User: Which surface does this nanobody cover on its target, vacuolar protein sorting-associated protein 16 like, from Dissostichus eleginoides?

Target: MSFITANWNPLGEAFYRSWKSGPVVQVGWTVSDELLLVQEDGSVLIYDVFGTFKRHFSMGQEVVQSQVLEAQVFHSPYGTGVAIVTGSSRFTLATNIDDLKLRRLPEVPGLGPQSGSIVHMSVSFSYKYLALFTETGHLWDRPLHLQVSDQLGA

Starting nanobody: QVQLQESGGGLVQAGGSLRLSCAASGRTLRIVDMAWFRQTPGKEREFVAAILWATGKTLYADSVKGRLTISRGNAKNTVSLQMNVLKPDDTAVYYCAALIDDGDESIYYWGQGTQVTVSS

The predicted pose of the binder on its target:
């Protein structure tokens, strides 16, 4: 996994910061216009638009062992969320980064080693579904269920 | 019931040192990481430092790098923040935080805070 250096144009509108902190899997934006970076070891780093490091959190201990393959930063009425999938095809969800609660999502039935690695992941605009694309060319979707109580209300 | 308790705050002269400690208590603690934040009145809570429990990886805010050091404490389920070369700008309430895995979810817990005051 390559080391990423991020540079911003210094001529008035942007700031530049050299990145030396390890491999980045995904970059997204928080609802507060902060940059959110997900690293391969599950570290999540948040910078303001000027490149000032604001905070860190982890996507869980299991992630450290299996590494993040794909991540998605998404938005819902609950706030800014992060979904990740690991090399072991395990899913972890942070529903709201500002009130952090990490939840392991159930395994996807039928998704296994024969599907190959997940190479793309997307959260639906309504935040209710997670789409997965594998290196063998299969497309999967699954419910996201941001809160357990949402499952009981139907 | 997970509880976090900070200690070690107080009044210190600029250039001085303090060591903060935070202990996590409760049944069946599986700590994912522990962190320190700080807050001055009228401002948002600011990240200071974090340590990942499994690897010992540490991260620091730019404003404290080289002066503050996070490490595991001597007692089980504790974290320390060694604070050196303190500046008046370091005056704040320091909060301990921990991400703790209960098997189904990992939830971020917060302590009540300990005051650090750095006089000129």
């Amino acid at each position: 996994m390559s080391f990423i250096t991020a540079n911003w144009n210094p001529l008035g509108e942007a700031f530049y910061r050299s990145w030396k902190s390890g491999p980045v899997v995904q970059v997204g934006w928080t609802v507060s216009d902060e940059l959110l970076l997900v690293q391969e070891d599950g570290s999540v780093l948040i910078y303001d638009v000027f490149g000032t490091f604001k905070r860190h959190f982890s996507m869980g201990q299991e992630v450290v062992q299996s590494q993040v393959l794909e991540a998605q930063v998404f938005h819902s009425p609950y706030g800014t969320g992060v979904a990740i999938v690991t090399g072991s095809s395990r899913f972890t969800l942070a529903t709201n980064i500002d009130d952090l609660k990490l939840r392991r999502l159930p395994e996807v039935p039928g998704l296994g080693p024969q599907s190959g690695s997940i190479v793309h992941m997307s959260v639906s605009f309504s935040y209710k579904y997670l789409a997965l694309f594998t290196e063998t060319g299969h497309l999967w979707d699954r419910p996201l269920h941001l809160q357990v109580s949402d499952q009981l209300g139907a | 019931q997970v509880q976090l308790q900070e200690s070690g705050g107080g009044l210190v002269q600029a250039g001085g040192s303090l060591r903060l400690s935070c202990a996590a208590s409760g049944r069946t603690l599986r700590i994912v990481d522990m962190a320190w934040f700080r807050q001055t009145p009228g401002k948002e809570r600011e990240f200071v430092a974090a340590i990942l429990w499994a690897t010992g990886k540490t991260l620091y805010a730019d404003s404290v790098k080289g002066r503050l050091t996070i490490s595991r404490g001597n007692a089980k389920n504790t974290v320390s923040l060694q604070m050196n070369v303190l500046k008046p700008d370091d005056t704040a309430v320091y909060y301990c935080a921990a991400l703790i895995d209960d098997g189904d979810e990992s939830i971020y817990y917060w302590g009540q805070g300990t005051q650090v005051t750095v006089s000129s």

Expert: It covers mostly strands, plus part of a helix. With each chain numbered sequentially, CDR3 runs along target Leu100 to Arg104, a stretch of leucines and basic residues. CDR2 and the framework lie over target Gln39 to His56, and CDR1 meets target Ser58 to Gln61. The structures are computed rather than measured, so every effect on binding is a prediction too.

User: How would binding shift if the binder took on S106A?

Expert: It is predicted to weaken, so the parent sequence stays. In CDR3, Ser106 rests against target Leu102, and their backbones share a hydrogen bond. The mutant cannot be placed reliably. Alanine could make the same backbone bond, so the hydroxyl may matter in a way these contacts don't show.

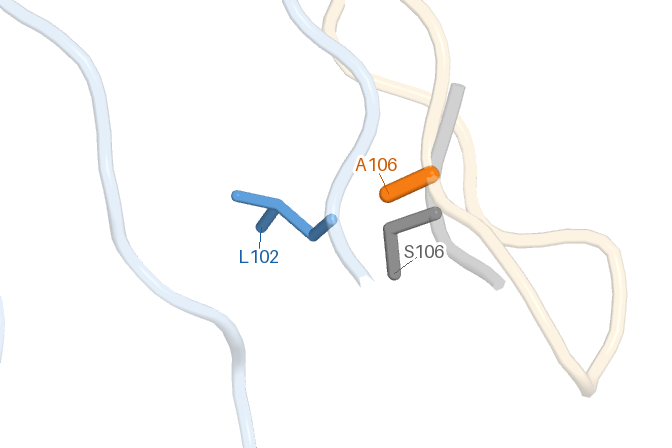
Binder mutation S106A beside target Leu102, with the old side chain gray, the new one orange and the target blue. Dashes in these pictures mark polar contacts in a single prediction; the text goes by what most predictions agree on, which may be fewer bonds.

User: Any binding benefit from D101E with Y108Q?

Expert: Yes, a predicted benefit, and this mutant becomes the parent sequence. In CDR3, Glu101 keeps the salt bridge to target Arg104, and Gln108 lies against target Leu100 as tyrosine did. Binder Asp104 also gains packing and a salt bridge with that arginine. The extra charge pairing may explain the gain, though neither mutation can be credited alone.

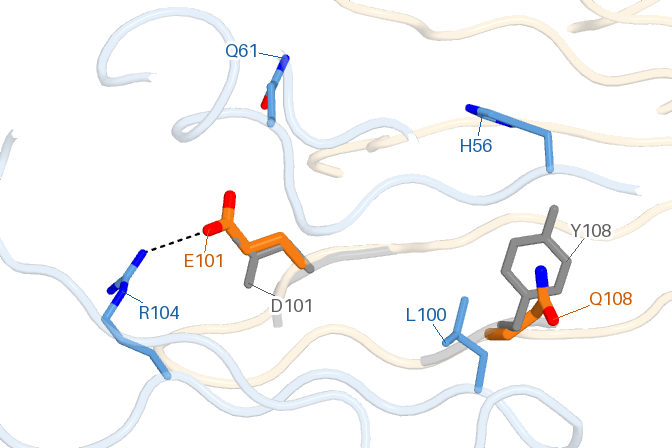
Y108Q and D101E with target His56, Gln61, Leu100 and Arg104.

User: Does T55L help or hurt?

Expert: Neither, by prediction, so Thr55 stays. This CDR2 threonine only grazes Val64 on the target helix. Leucine makes fuller hydrophobic contact there, but that brings no evident advantage.

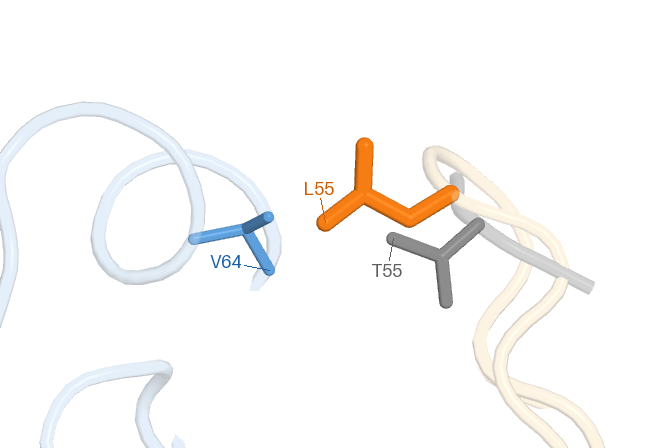
T55L beside target Val64.

User: Suppose W53F and I107T go in together. What happens to binding?

Expert: Predicted binding increases, and both join the parent sequence. In CDR2, Trp53 has no lasting target contact, while phenylalanine brushes target Gln61. In CDR3, Ile107 leans on target Lys101, while threonine only skims that residue and target Leu100. Such light contacts don't explain the gain or show which mutation supplies it.

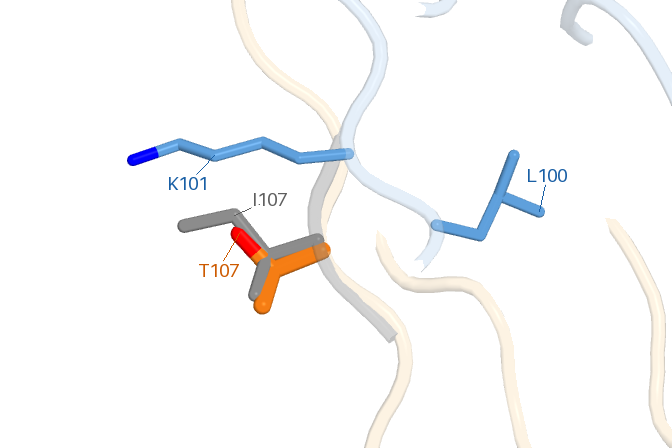
I107T with target Leu100 and Lys101.

User: Does the mutant with F53L and E105Q enhance binding?

Expert: No, it reduces predicted binding and is dropped. Glu105 in CDR3 forms a salt bridge with target Lys101 and lies against target Arg103, whereas neutral glutamine just grazes target Leu102. Binder Leu53 loses the light touch on target Gln61, and binder Gln108 loses its packing against target Leu100. The missing charge is a plausible cause, though it isn't tested alone.

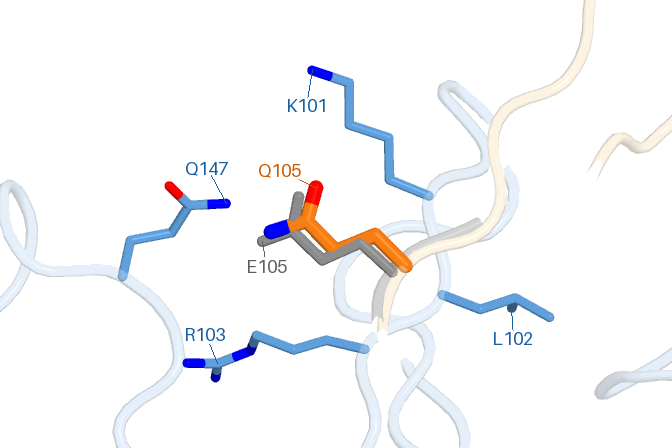
E105Q with target Lys101, Leu102 and Arg103.

User: How would binding shift with Q108W?

Expert: It is expected to weaken, so Gln108 stays. In the parent sequence, this CDR3 glutamine both packs against target Leu100 and hydrogen bonds to it, backbone to backbone. Tryptophan keeps only the packing. Binder Asp33 gains a hydrogen bond to target Ser58, but binder Phe47 loses contact with target His56, suggesting that the bulky ring shifts how the nanobody sits.

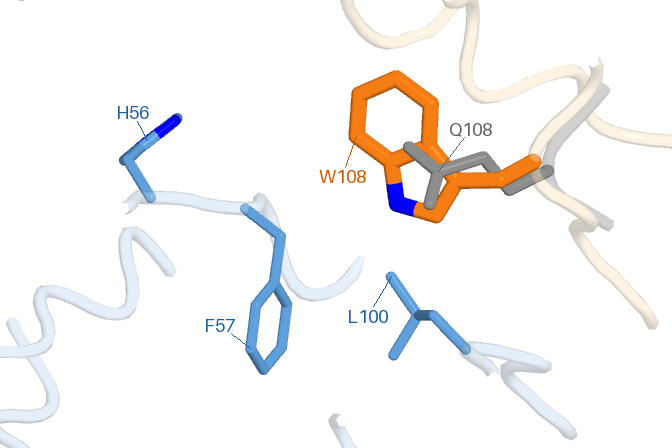
Q108W with target His56, Phe57 and Leu100.

User: Any benefit from E101R plus S106N?

Expert: None. The pair is a large predicted liability and is discarded. Binder Glu101 pairs with target Arg104, and binder Ser106 with the backbone of target Leu102, but the mutant has no dependable docking arrangement. One arginine facing another would plausibly repel it, and losing the serine may add to the damage.

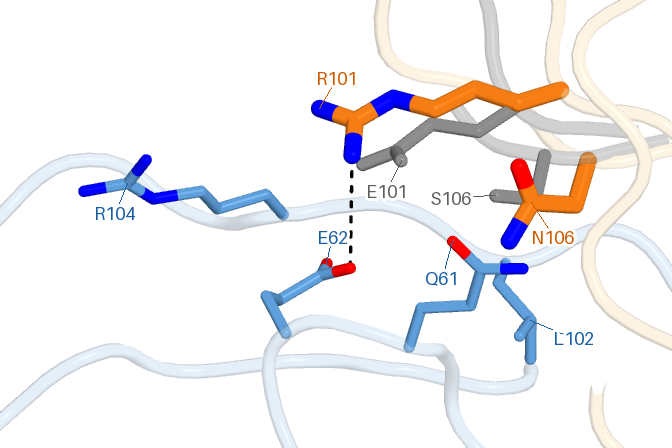
S106N and E101R with target Gln61, Glu62, Leu102 and Arg104.

User: Does D104W help or hurt?

Expert: It hurts predicted binding, so Asp104 stays. This CDR3 aspartate holds target Arg104 through a backbone hydrogen bond, packing and a salt bridge. Tryptophan keeps the first two and reaches target Pro106, but cannot pair with the charge. Binder Glu101 loses its bridge to the same arginine. The added surface apparently doesn't repay the loss of those ionic contacts.

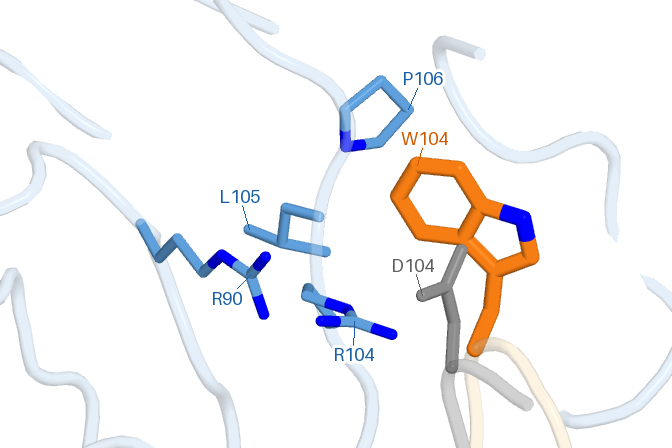
D104W with target Arg90, Arg104, Leu105 and Pro106.

User: If I introduce K57A and D104E, what happens to binding?

Expert: Predicted binding decreases sharply, and neither is kept. Lys57 in CDR2 hydrogen bonds to target Gln39 and Ser43 and forms a salt bridge with target Asp41. Alanine's side chain can do none of that. Glutamate at binder position 104 keeps the charge that suits target Arg104, but with a longer reach. Losing the lysine seems the likelier cause, though the mutations come together and the mutant's placement is uncertain.

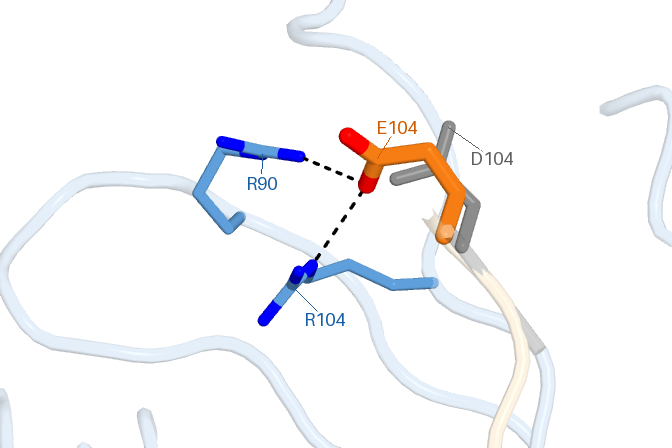
D104E with target Arg90 and Arg104.

User: Does combining L59K and E105D enhance binding?

Expert: No, modelled binding is reduced, and the parent sequence stands. Leu59 in CDR2 rests on target His56. Lysine keeps that contact and adds target Leu45 and Phe53, while binder Phe47 loses its hold on the histidine. In CDR3, the shorter Asp105 bridges to target Arg103 instead of Lys101. The cost could come from putting a charge beside hydrophobic residues, from switching salt bridge partners, or from both.

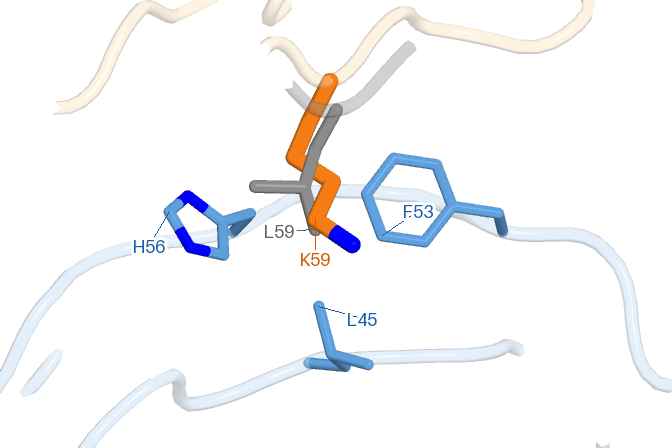
L59K with target Leu45, Phe53 and His56.

User: How would binding shift if the binder took on K57H and L99S?

Expert: It is predicted to weaken greatly, so both are left out. No trustworthy complex emerges, leaving only the old contacts to reason from. Histidine is shorter than binder Lys57 and mostly neutral, so it probably serves target Gln39, Asp41 and Ser43 poorly. In CDR3, serine removes the hydrophobic side chain that Leu99 sets against target Leu100 and Leu102. Either loss could be responsible.

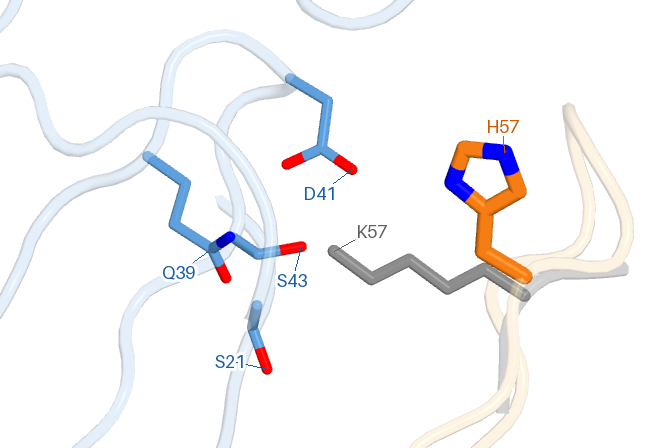
K57H with target Ser21, Gln39, Asp41 and Ser43.

User: Any binding benefit from A54L with S106L?

Expert: None. It's a severe liability in the predictions and isn't carried forward. Ala54 in CDR2 sits against target Gln61, and Ser106 in CDR3 lies close enough to target Leu102 to pair backbones. Leucine might crowd either spot, but the mutant's position is too uncertain to show a clash.

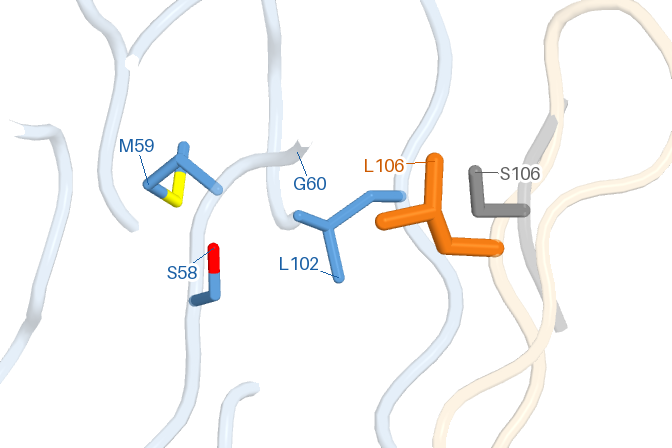
S106L with target Ser58, Met59, Gly60 and Leu102.

User: Do D104L and E105D together help or hurt?

Expert: They hurt computed binding, so the parent sequence is unchanged. Binder Leu104 keeps the backbone bond and packing with target Arg104 but gives up the salt bridge, as tryptophan did. Binder Asp105 still touches target Lys101, but its bridge again moves to target Arg103. Both the presence and the reach of these acidic groups may matter.

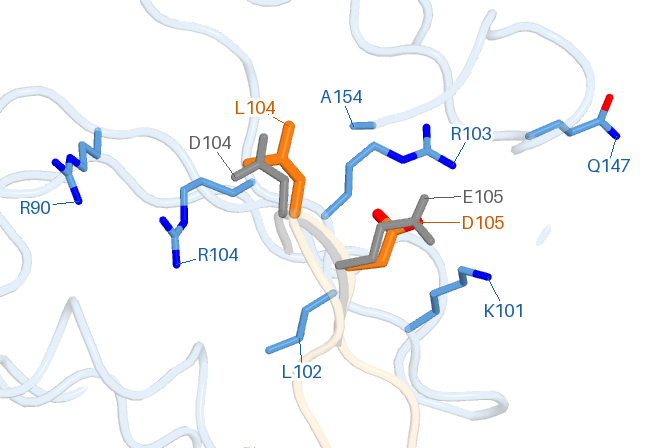
D104L and E105D with target Lys101, Leu102, Arg103 and Arg104.

User: Say E101Y and E105I are introduced. What happens to binding?

Expert: Predicted binding falls steeply, and both glutamates stay. Binder Glu101 and Glu105 form salt bridges with target Arg104 and Lys101 respectively. Neither replacement is charged, and the mutant finds no convincing fit. CDR3 probably loses much of its attraction to this basic strand.

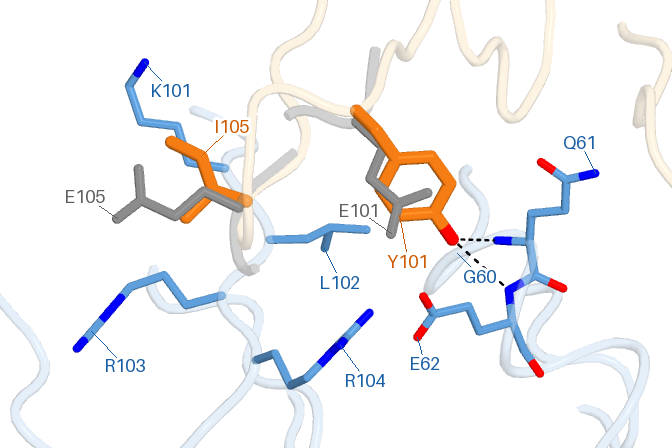
E105I and E101Y with target Gln61, Lys101, Arg103 and Arg104.

User: Does the L52V mutant enhance binding?

Expert: Yes, it greatly enhances predicted binding and becomes the parent sequence. Leu52 in CDR2 lightly touches target Asp41, Ser43 and His56, while valine lightly touches target His56 and Ser58. Elsewhere, binder Asp33 gains a hydrogen bond to target Ser58, and binder Leu59 gains packing against target Phe53. Since valine itself contacts so little, its smaller size may work by letting its neighbors settle closer.

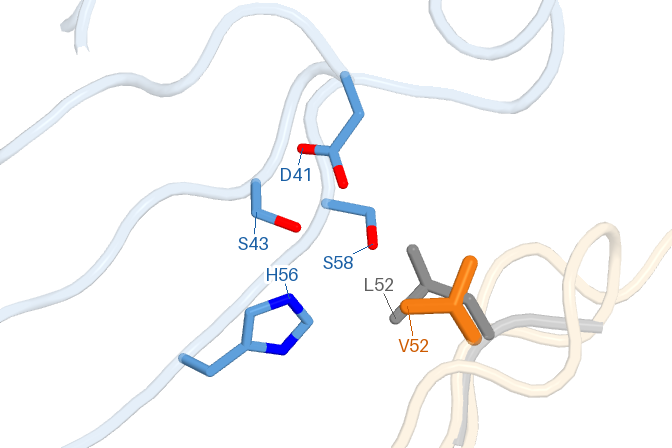
L52V with target Asp41, Ser43, His56 and Ser58.

User: How would binding shift with V52G and D104Q?

Expert: It is expected to weaken a great deal, so neither is adopted. Glycine removes the binder side chain that skims target His56 and Ser58, and may loosen CDR2. Glutamine removes the charge that binder Asp104 offers target Arg104. The mutant has no reliable bound structure, and the two effects can't be separated.

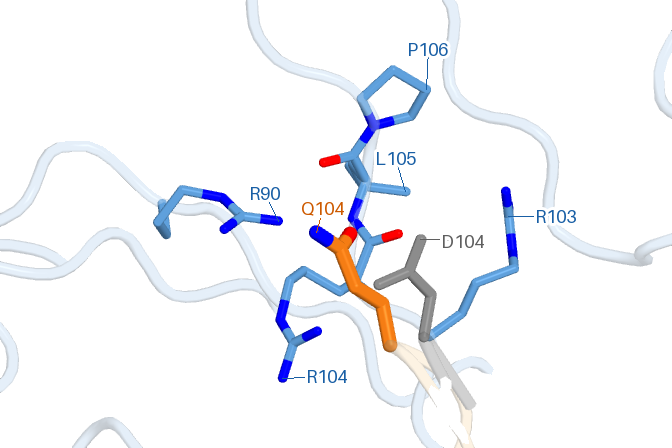
D104Q, with the mutant laid onto the parent sequence's pose, near target Arg90, Arg103, Arg104 and Pro106.

User: Any benefit from V32I plus G103H?

Expert: No predicted benefit and no harm, so the parent sequence stays. In CDR1, isoleucine covers target Gly60 and Gln61 just as Val32 does. In CDR3, His103 makes a backbone hydrogen bond to target Arg104, which glycine only brushes in the parent sequence. Meanwhile binder Thr55 loses its packing against target Val64, so gain and loss may cancel.

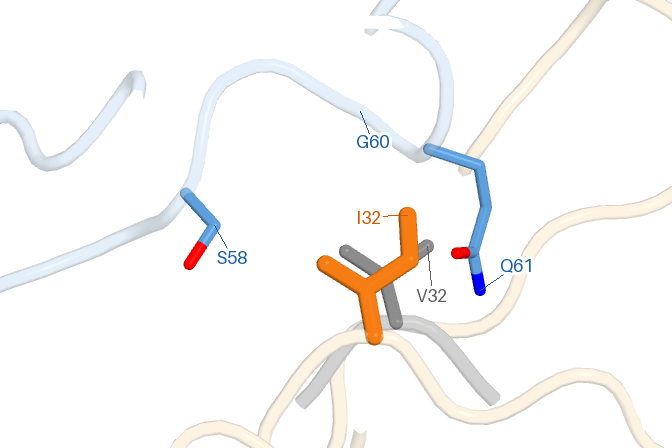
V32I with target Ser58, Gly60 and Gln61.

User: Does I31L help or hurt?

Expert: Neither, as modelled, and Ile31 is retained. This CDR1 residue hydrogen bonds to target Gln61 through its backbone, and leucine does the same, which probably explains why the swap matters so little.

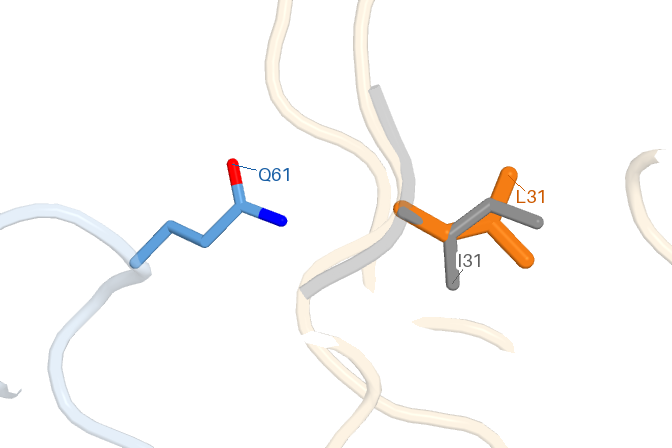
I31L beside target Gln61.

User: Which design comes out best overall?

Expert: The one carrying L52V, W53F, D101E, I107T and Y108Q. It is predicted to bind far better than the starting nanobody, with moderate confidence in the modelled interface.

Final nanobody: QVQLQESGGGLVQAGGSLRLSCAASGRTLRIVDMAWFRQTPGKEREFVAAIVFATGKTLYADSVKGRLTISRGNAKNTVSLQMNVLKPDDTAVYYCAALIEDGDESTQYWGQGTQVTVSS

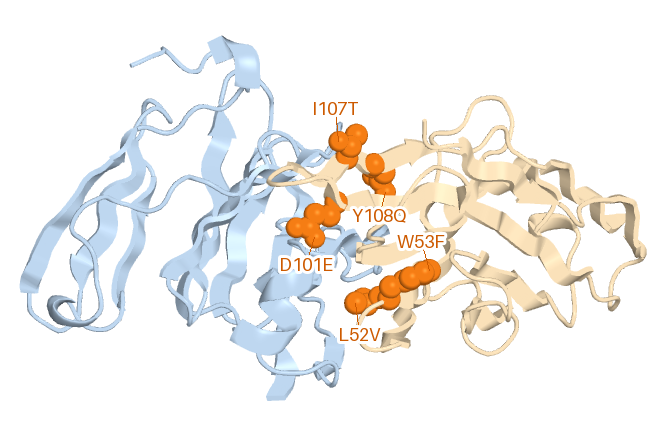
The whole final complex, with the target pale blue, the binder pale orange and the side chains that differ from the start as orange spheres.

User: What does this target want from a binder?

Expert: The predictions favor an acidic CDR3 laid along the target's basic strand. Binder Asp104, Ser106 and Gln108 pair backbones with target Arg104, Leu102 and Leu100 respectively. Binder Glu101 and Asp104 share the arginine's charge, and binder Leu99 covers the two leucines. Glutamate is also favored at binder position 105, although its salt bridge is not among the final design's main contacts and it is never mutated alone.

On the neighboring strands, the favored binder has a compact valine at 52, positive Lys57 facing target Gln39, Asp41 and Ser43, and hydrophobic Phe47 and Leu59 around target Phe53. Binder Asp33 bonds to target Ser58, and binder Asp62 pairs with target Arg17, though no substitutes are tested for these two or for Phe47. At the helix, binder Arg30 to Val32 meet target Gln61, and binder Ala54 and Thr55 meet target Val64. The hydrophobic swaps tried at binder positions 31, 32 and 55 appear tolerated without gain.

The predictions argue against removing or reversing the negative charges in CDR3, replacing binder Ser106, or putting tryptophan at binder position 104 or 108. They also disfavor mutants that lose binder Lys57 or Leu99, or that carry glycine at 52, leucine at 54 or lysine at 59, though that evidence comes only from paired mutations.